# Designing a minibinder for a secreted protein from Mycobacteriaceae

The target is a secreted protein from Mycobacteriaceae.

Target sequence: MCVNKFMWTGVLVGTAFSVAFTAHADPPKFPDLSADAPVNASDYTIDIPNPGRPPLPTVYFLTPDGVVCNYTSDQAQCSGNNLPAIPPAPSHPEAGITGVNWVGTTTGLKQTNESEPSRVIDGQPVKTLPPGHSITVNGITCGVDNSGITACKDPQGRGFVLSPHGSGWLPHM

Starting binder: MHREELEKALKTKDKEKIKKKIEEIREVYLSKDEPLIRTITNQLLLDENISDERFEKLVKELIEFLP

The predicted pose of the binder on its target:
Amino acid sequence: MCVNKFMWTGVLVGTAFSVAFTAHADPPKFPDLSADAPVNASDYTIDIPNPGRPPLPTVYFLTPDGVVCNYTSDQAQCSGNNLPAIPPAPSHPEAGITGVNWVGTTTGLKQTNESEPSRVIDGQPVKTLPPGHSITVNGITCGVDNSGITACKDPQGRGFVLSPHGSGWLPHM
Amino acid sequence: MHREELEKALKTKDKEKIKKKIEEIREVYLSKDEPLIRTITNQLLLDENISDERFEKLVKELIEFLP
């Protein structure tokens, strides 16, 4: 059992030192979403009226700490001035700026000039995703816990973590 | 109608014309409770690095939400 020929070749490649230069001091910690119990996304779906056409099914959820989140076809996002560890967006009413924070799996944190999100969509209350559960739409998974942590990740590994101890988003994911 | 206007803009293949139309549409819906229109227009206008393929896909989705 002599592996020196493979180890000799593998050692030269394996010790190419690519590991040592990649020390990233403090990447954001992303929770293990696979430990969460999945819900049925259909239970969180609101059919938005679409005059003259079929309704548009859209998935909404509240985090246990009251953040409004929803999906487009290729992004999960959360919005409001109640995002954990993120100060309210600046408001300059003299300049017509009302400011609302918005975080998306592909966009990271942005500030918009729109109203706070409603917790009632088309007359239907947005349902709370229970702690310890996850919801998946188009391969994009969001999970919530009992500590006010919400995390969303897409199939490409992009996403965000909302946490009272510090929130993080692209490129740290 | 906003759908038809955005469809016409999309046919021009001119991203700046399309974005200008999206901005006009978004201004109409800023004060309304239309969260999907706001969400999609935010993504289209705020993602500075969006690929042309993803931009077109999202514009087509926005068209589906418009009257």

All structures and effects on binding here are computed, not measured, and reflect a prediction model's judgment of the interface.

## Lysine in place of Leu30

Lysine in place of Leu30, in binder helix 2, greatly improves predicted binding. The starting design has no reliable placement on the target, whereas Lys30 lies against target Asn113 and Glu114 and forms a backbone-to-backbone hydrogen bond with Ser115. A positive side chain plausibly suits this polar, acidic stretch better than leucine. This mutant becomes the reference, the design on which further changes are made and judged.

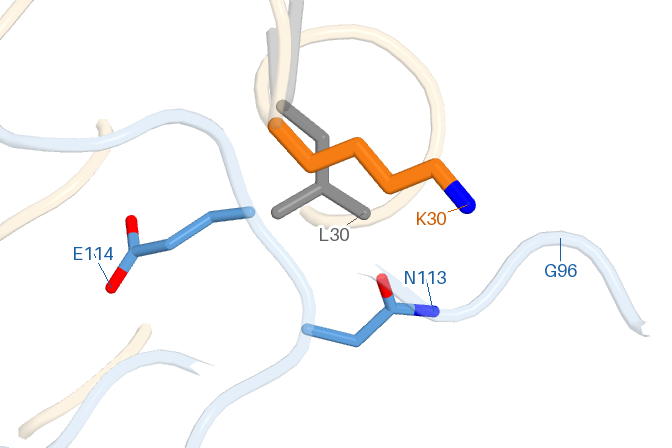
Lysine (orange) in place of Leu30 (gray) near target Gly96, Asn113 and Glu114 (blue), with the old binder laid onto the new pose. The close-ups each come from a single predicted structure, whose polar contacts are dashed; a bond that most other predictions lack is treated as absent in the text.

## Leucine in place of Ile40

Predicted binding is essentially unchanged with leucine in place of Ile40, in helix 3. Isoleucine only grazes target Thr72, and leucine's closer contact brings no evident benefit. The reference keeps Ile40.

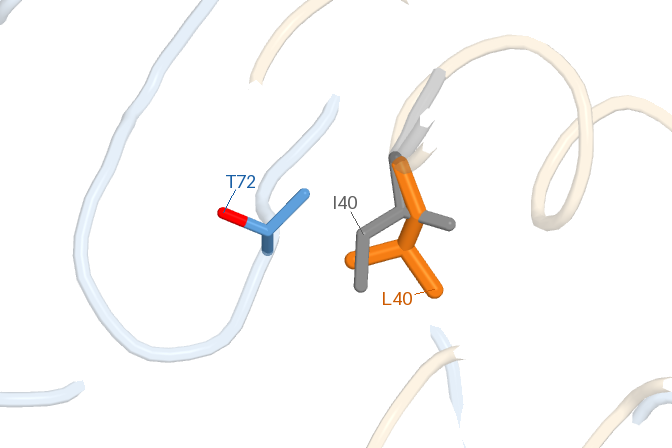
Leucine in place of Ile40, beside target Thr72.

## Lysine in place of Arg54

In helix 4, lysine in place of Arg54 is computed to be unfavorable. Both side chains form a salt bridge with target Asp74 and sit near the like charge of target Arg158, so the contacts do not explain the loss. The change is dropped.

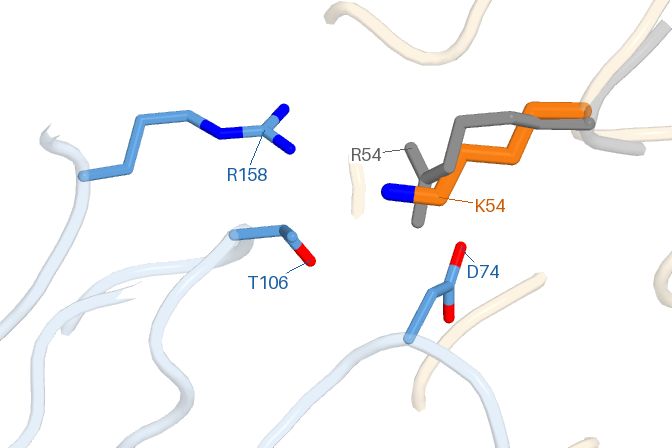
Lysine in place of Arg54, with target Asp74, Thr106 and Arg158.

## Glutamine in place of Leu46

Glutamine in place of Leu46, in helix 3, sharply reduces predicted binding. Leucine rests against target Trp102 and Lys110, while the mutant cannot be placed with confidence. A polar amide is probably a poor partner for the indole ring and the lysine's hydrocarbon stem. Leu46 stays.

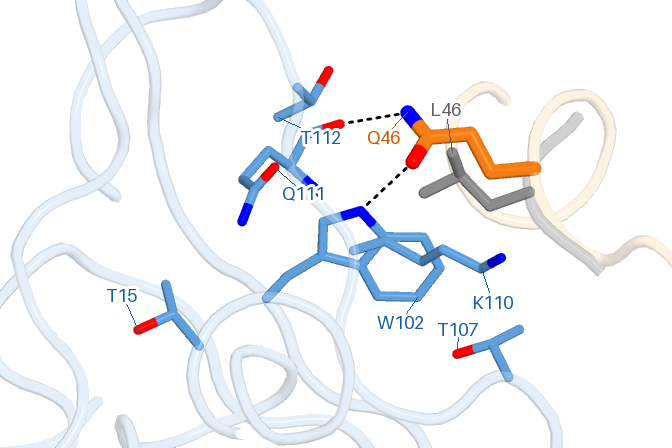
Glutamine in place of Leu46, near target Trp102, Thr107 and Lys110.

## Glutamate in place of Arg38

Glutamate in place of Arg38, also in helix 3, is computed to be strongly unfavorable. Arginine lies along target Glu114 and Ser115, forming a salt bridge with the first and a hydrogen bond to the backbone of the second. The mutant has no dependable binding pose, likely because reversing the charge turns attraction into repulsion. Arg38 is retained.

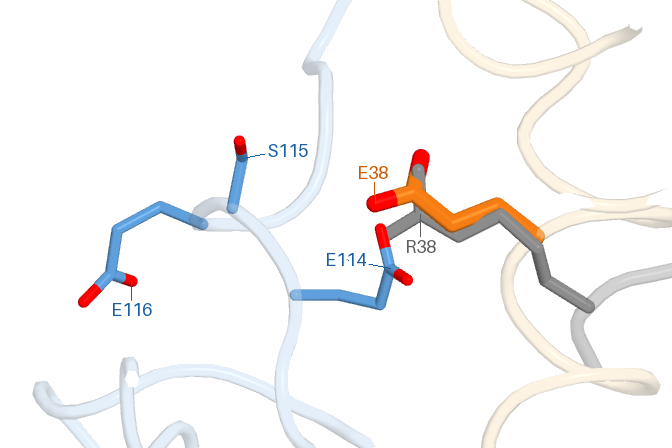
Glutamate in place of Arg38, with target Glu114, Ser115 and Glu116.

## Valine in place of Leu45

With valine in place of Leu45, predicted binding is greatly reduced. Neither residue touches the target consistently, although binder Lys30 loses its contact with target Asn113. The effect may be indirect: valine is shorter and less suited to helices, and could disturb helix 3 or its packing within the binder. The reference keeps leucine.

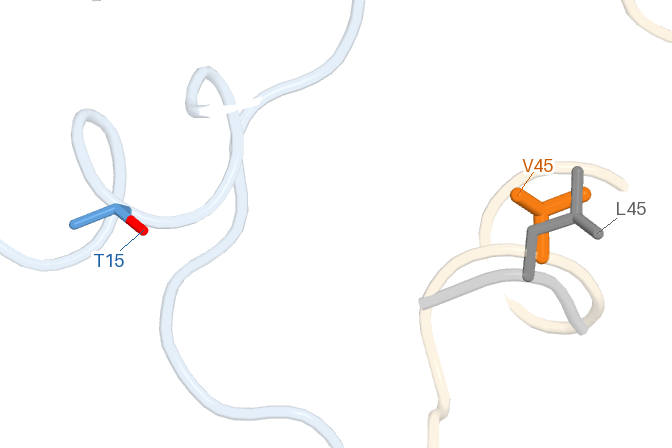
Valine in place of Leu45, shown with target Thr15.

## Methionine in place of Leu36

Methionine in place of Leu36, in helix 3, is computed to be favorable. Leucine contacts target Ile48, Leu56 and Thr58, whereas methionine settles on the strand residues Thr58 and Tyr60. Its flexible, unbranched chain may follow this surface more easily.

Other contacts shift too. Binder Gln43 moves a hydrogen bond from target Asp74 to Gln77, binder Glu61 bonds to the backbone of target Ser73, and binder Phe65 reaches target Thr58, while binder Glu48 loses its salt bridge with target Lys110. This mutant is the new reference.

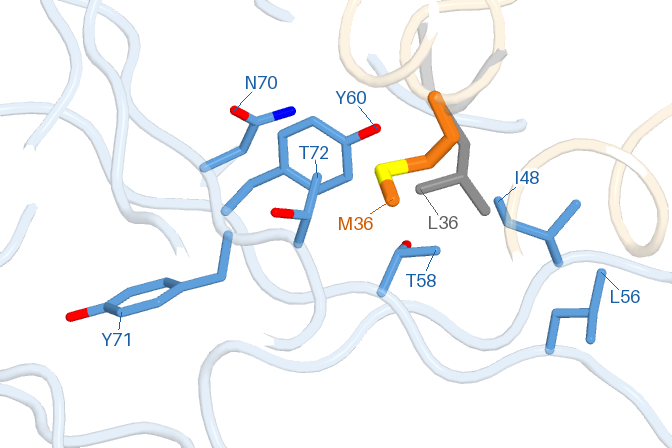
Methionine in place of Leu36, among target Ile48, Leu56, Thr58 and Tyr60.

## Phenylalanine in place of Leu46

Phenylalanine in place of Leu46 leaves predicted binding about the same. In the current reference, leucine touches target Lys110, and the larger ring adds Trp102, Thr107 and Thr112. Losses elsewhere, including a hydrogen bond from binder Lys30 to the backbone of target Gly96, may offset this packing. The position seems to accept either nonpolar residue, and leucine remains.

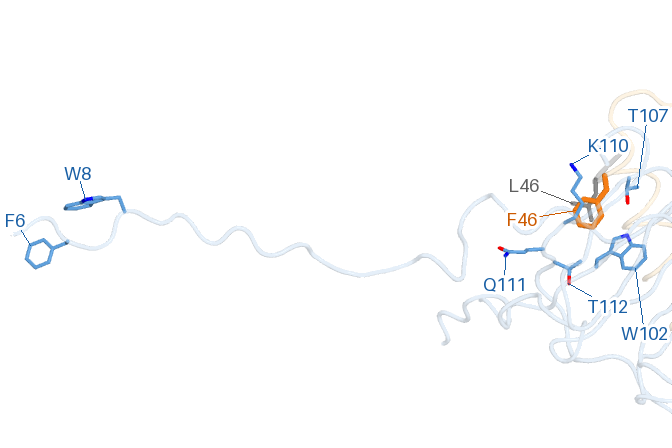
Phenylalanine in place of Leu46, with target Trp102, Thr107, Lys110 and Thr112.

## Isoleucine in place of Thr39

Predicted binding is reduced by isoleucine in place of Thr39, in helix 3. Threonine hydrogen-bonds to target Asn70 and fits against Gln77 and Trp102. Isoleucine keeps that packing and adds target Tyr60, but meets Asn70 without a hydroxyl to offer. The extra nonpolar contact apparently cannot repay the lost bond, so Thr39 stays.

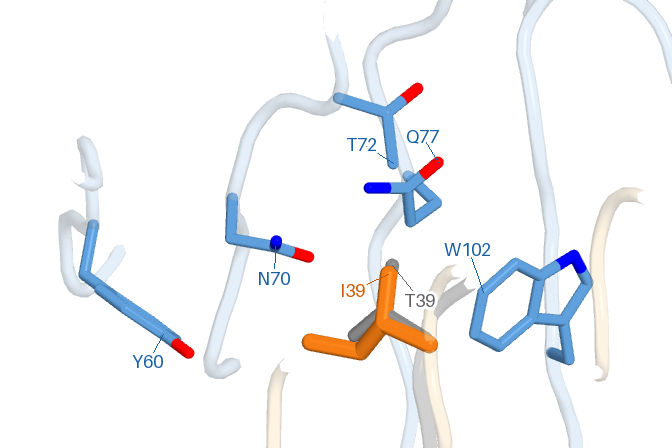
Isoleucine in place of Thr39, near target Tyr60, Asn70, Gln77 and Trp102.

## Tyrosine in place of Met36

Tyrosine in place of Met36 is computed to be unfavorable. Contact with target Thr58 persists, but packing against target Tyr60 gives way to a backbone hydrogen bond, and binder Glu61 loses its bond to the backbone of target Ser73. The rigid ring may be too bulky to lie where methionine does. The change is not kept.

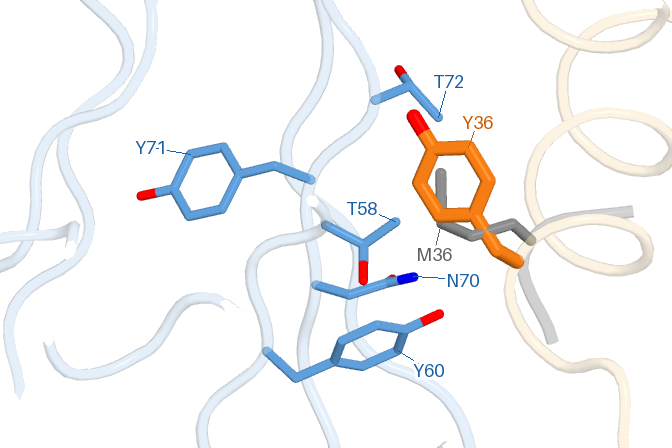
Tyrosine in place of Met36, beside target Thr58 and Tyr60.

## Serine in place of Arg54

Serine in place of Arg54 improves predicted binding. Arginine presses against target Asp74 and Thr106, making a salt bridge and a hydrogen bond respectively, while serine hardly reaches Asp74. However, binder Gln43 now hydrogen-bonds to that aspartate, binder Leu58 packs against it, and binder Glu48 recovers its salt bridge with target Lys110.

A small, neutral residue may give its neighbors room and avoid repulsion from target Arg158, which neither arginine nor lysine would do. The serine mutant becomes the reference.

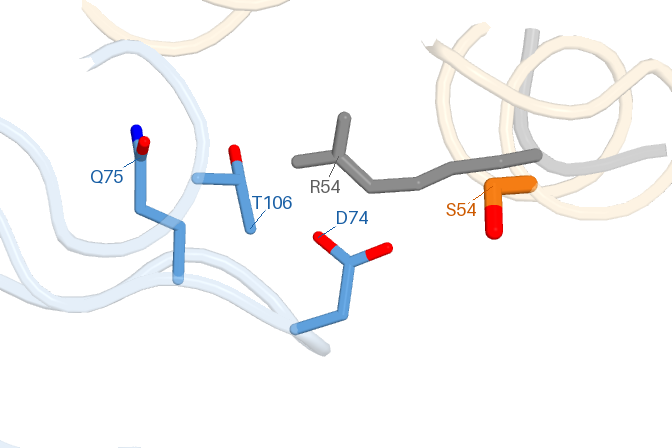
Serine in place of Arg54, with target Asp74, Gln75 and Thr106.

## Glutamine in place of Arg38

With glutamine in place of Arg38, predicted binding is reduced. Glutamine merely brushes target Glu114, giving up both the salt bridge and the bond to the backbone of target Ser115. Together with the glutamate mutant, this suggests a need for a long, positive side chain. Arginine stays.

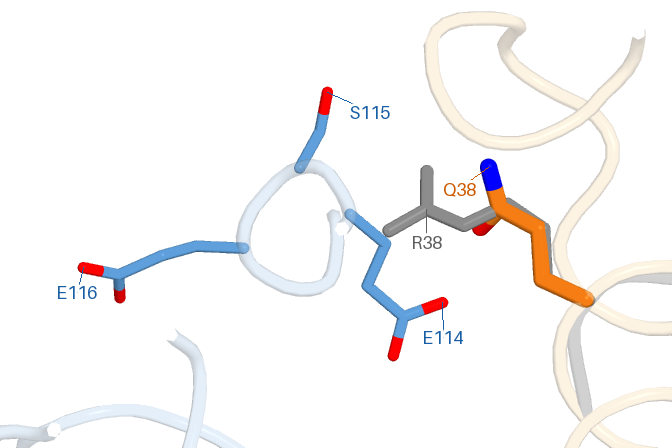
Glutamine in place of Arg38, near target Glu114, Ser115 and Glu116.

## Valine in place of Met36

Valine in place of Met36 is computed to be highly unfavorable. It still touches target Thr58 and Tyr60, so its own contacts do not account for the drop. Elsewhere, despite some new contacts, binder Pro35, Leu58 and Glu61 lose packing against target Tyr60, Asp74 and Ser73, respectively. A short, branched residue perhaps alters how the binder sits. Met36 is retained.

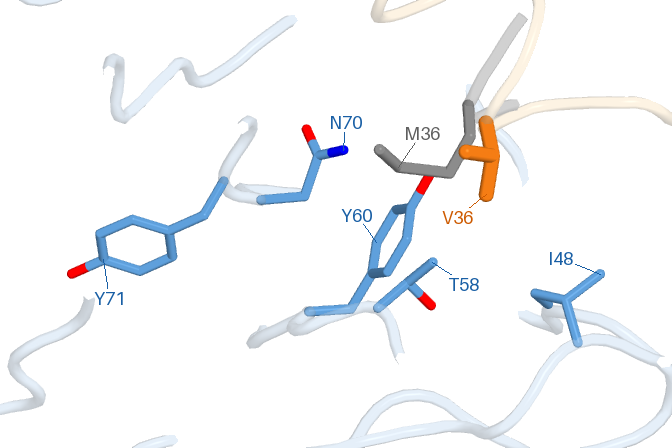
Valine in place of Met36, with target Ile48, Thr58 and Tyr60.

## Lysine in place of Arg26

In helix 2, lysine in place of Arg26 leaves predicted binding roughly unchanged. Both residues bond to the backbone of target Asn113. Lysine trades the salt bridge with target Glu114 for a hydrogen bond to Thr112, seemingly an even exchange. The reference keeps arginine.

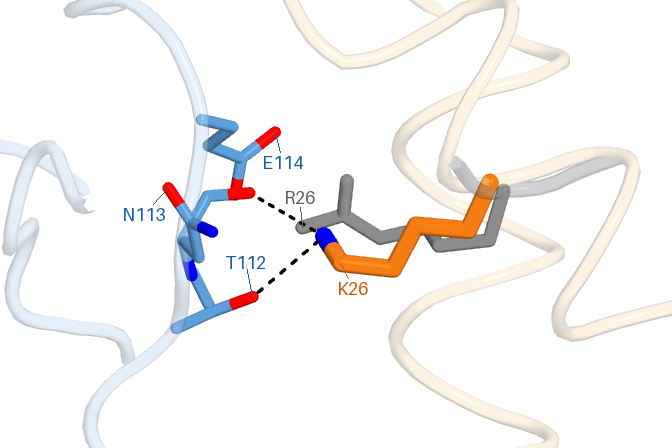
Lysine in place of Arg26, beside target Thr112, Asn113 and Glu114.

## Leucine in place of Glu61

Leucine in place of Glu61, in helix 4, greatly reduces predicted binding. Glutamate lies against target Thr72 and Ser73 and hydrogen-bonds to both the backbone and the side chain of that serine. Leucine's side chain can make neither bond, which may be why no convincing pose emerges. The change is dropped.

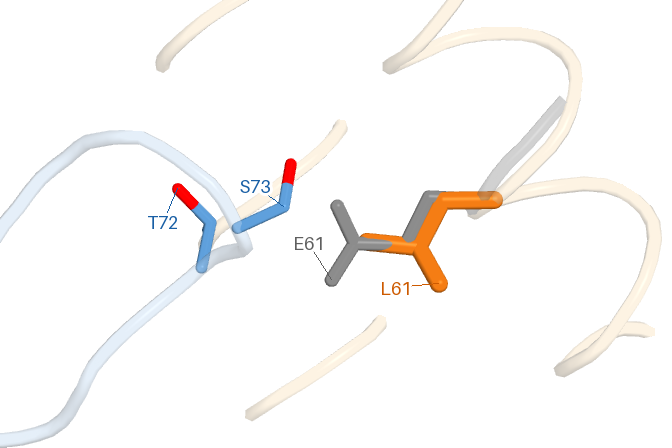
Leucine in place of Glu61 near target Thr72 and Ser73, with the mutant laid onto the reference pose.

## Arginine in place of Glu48

Arginine in place of Glu48, in a binder loop, is computed to be very unfavorable. Glutamate forms a salt bridge with target Lys110, whereas the mutant's position on the target is uncertain. Repulsion between two positive side chains is a likely cause. Glu48 remains.

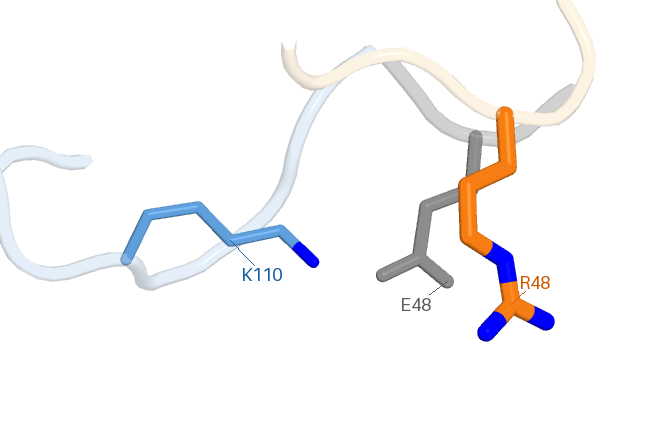
Arginine in place of Glu48 near target Lys110, with the mutant superimposed on the reference pose.

## Isoleucine in place of Asn42

Predicted binding is reduced with isoleucine in place of Asn42, in helix 3. Both residues contact target Trp102, but isoleucine only leans on target Glu114, where asparagine donates a hydrogen bond. Binder Lys30 and Arg38 also lose contacts with that target loop, suggesting that the amide helps hold this part of the interface together. Asn42 stays.

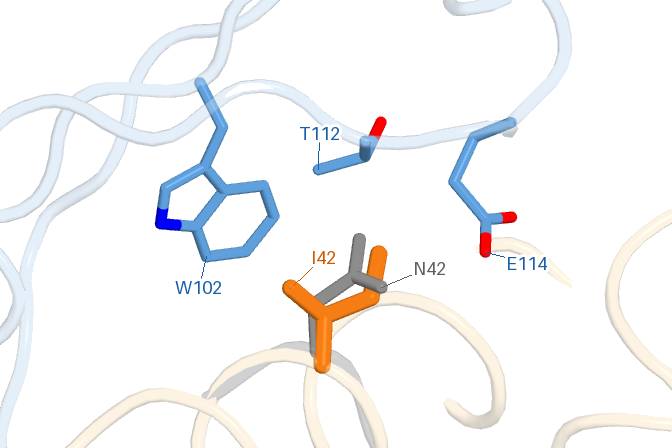
Isoleucine in place of Asn42, with target Trp102, Thr112 and Glu114.

## What this target wants from a binder

The best design of the series carries Lys30, Met36 and Ser54, and its predicted binding is greatly improved over the start, with a confidently modelled interface.

Final binder: MHREELEKALKTKDKEKIKKKIEEIREVYKSKDEPMIRTITNQLLLDENISDESFEKLVKELIEFLP

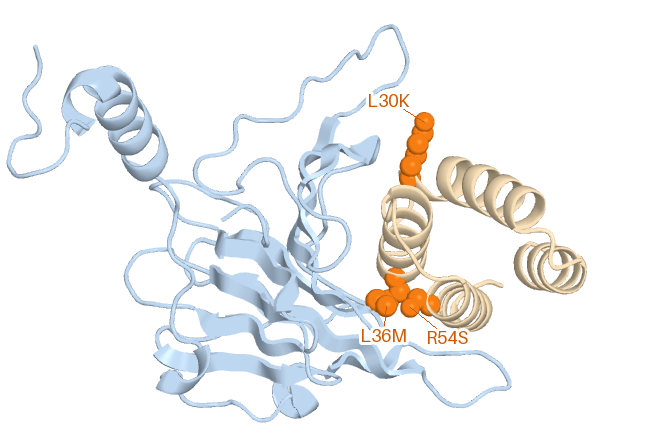
The final complex, with the target pale blue, the binder pale orange and the side chains that differ from the start as orange spheres.

The predictions favor an interface centered on binder helix 3. Against the target's strands, they prefer flexible methionine at binder position 36, a hydrogen-bonding threonine at 39, and nonpolar leucine or phenylalanine at 46. Leucine is also preferred at 45, possibly to support the fold.

At the target loop holding Glu114 and Ser115, they favor positive side chains at binder positions 30 and 38 and an amide at 42. Glutamate is favored at binder position 48, opposite target Lys110, and at 61, opposite target Ser73. Binder position 54 does better with small, neutral serine than with arginine or lysine, while 26 and 40 tolerate the conservative changes tried.

The computed outcomes argue against reversing the charges at binder positions 38 and 48, putting nonpolar residues at 39, 42 or 61, making 46 polar, and placing valine at 36 or 45 or tyrosine at 36.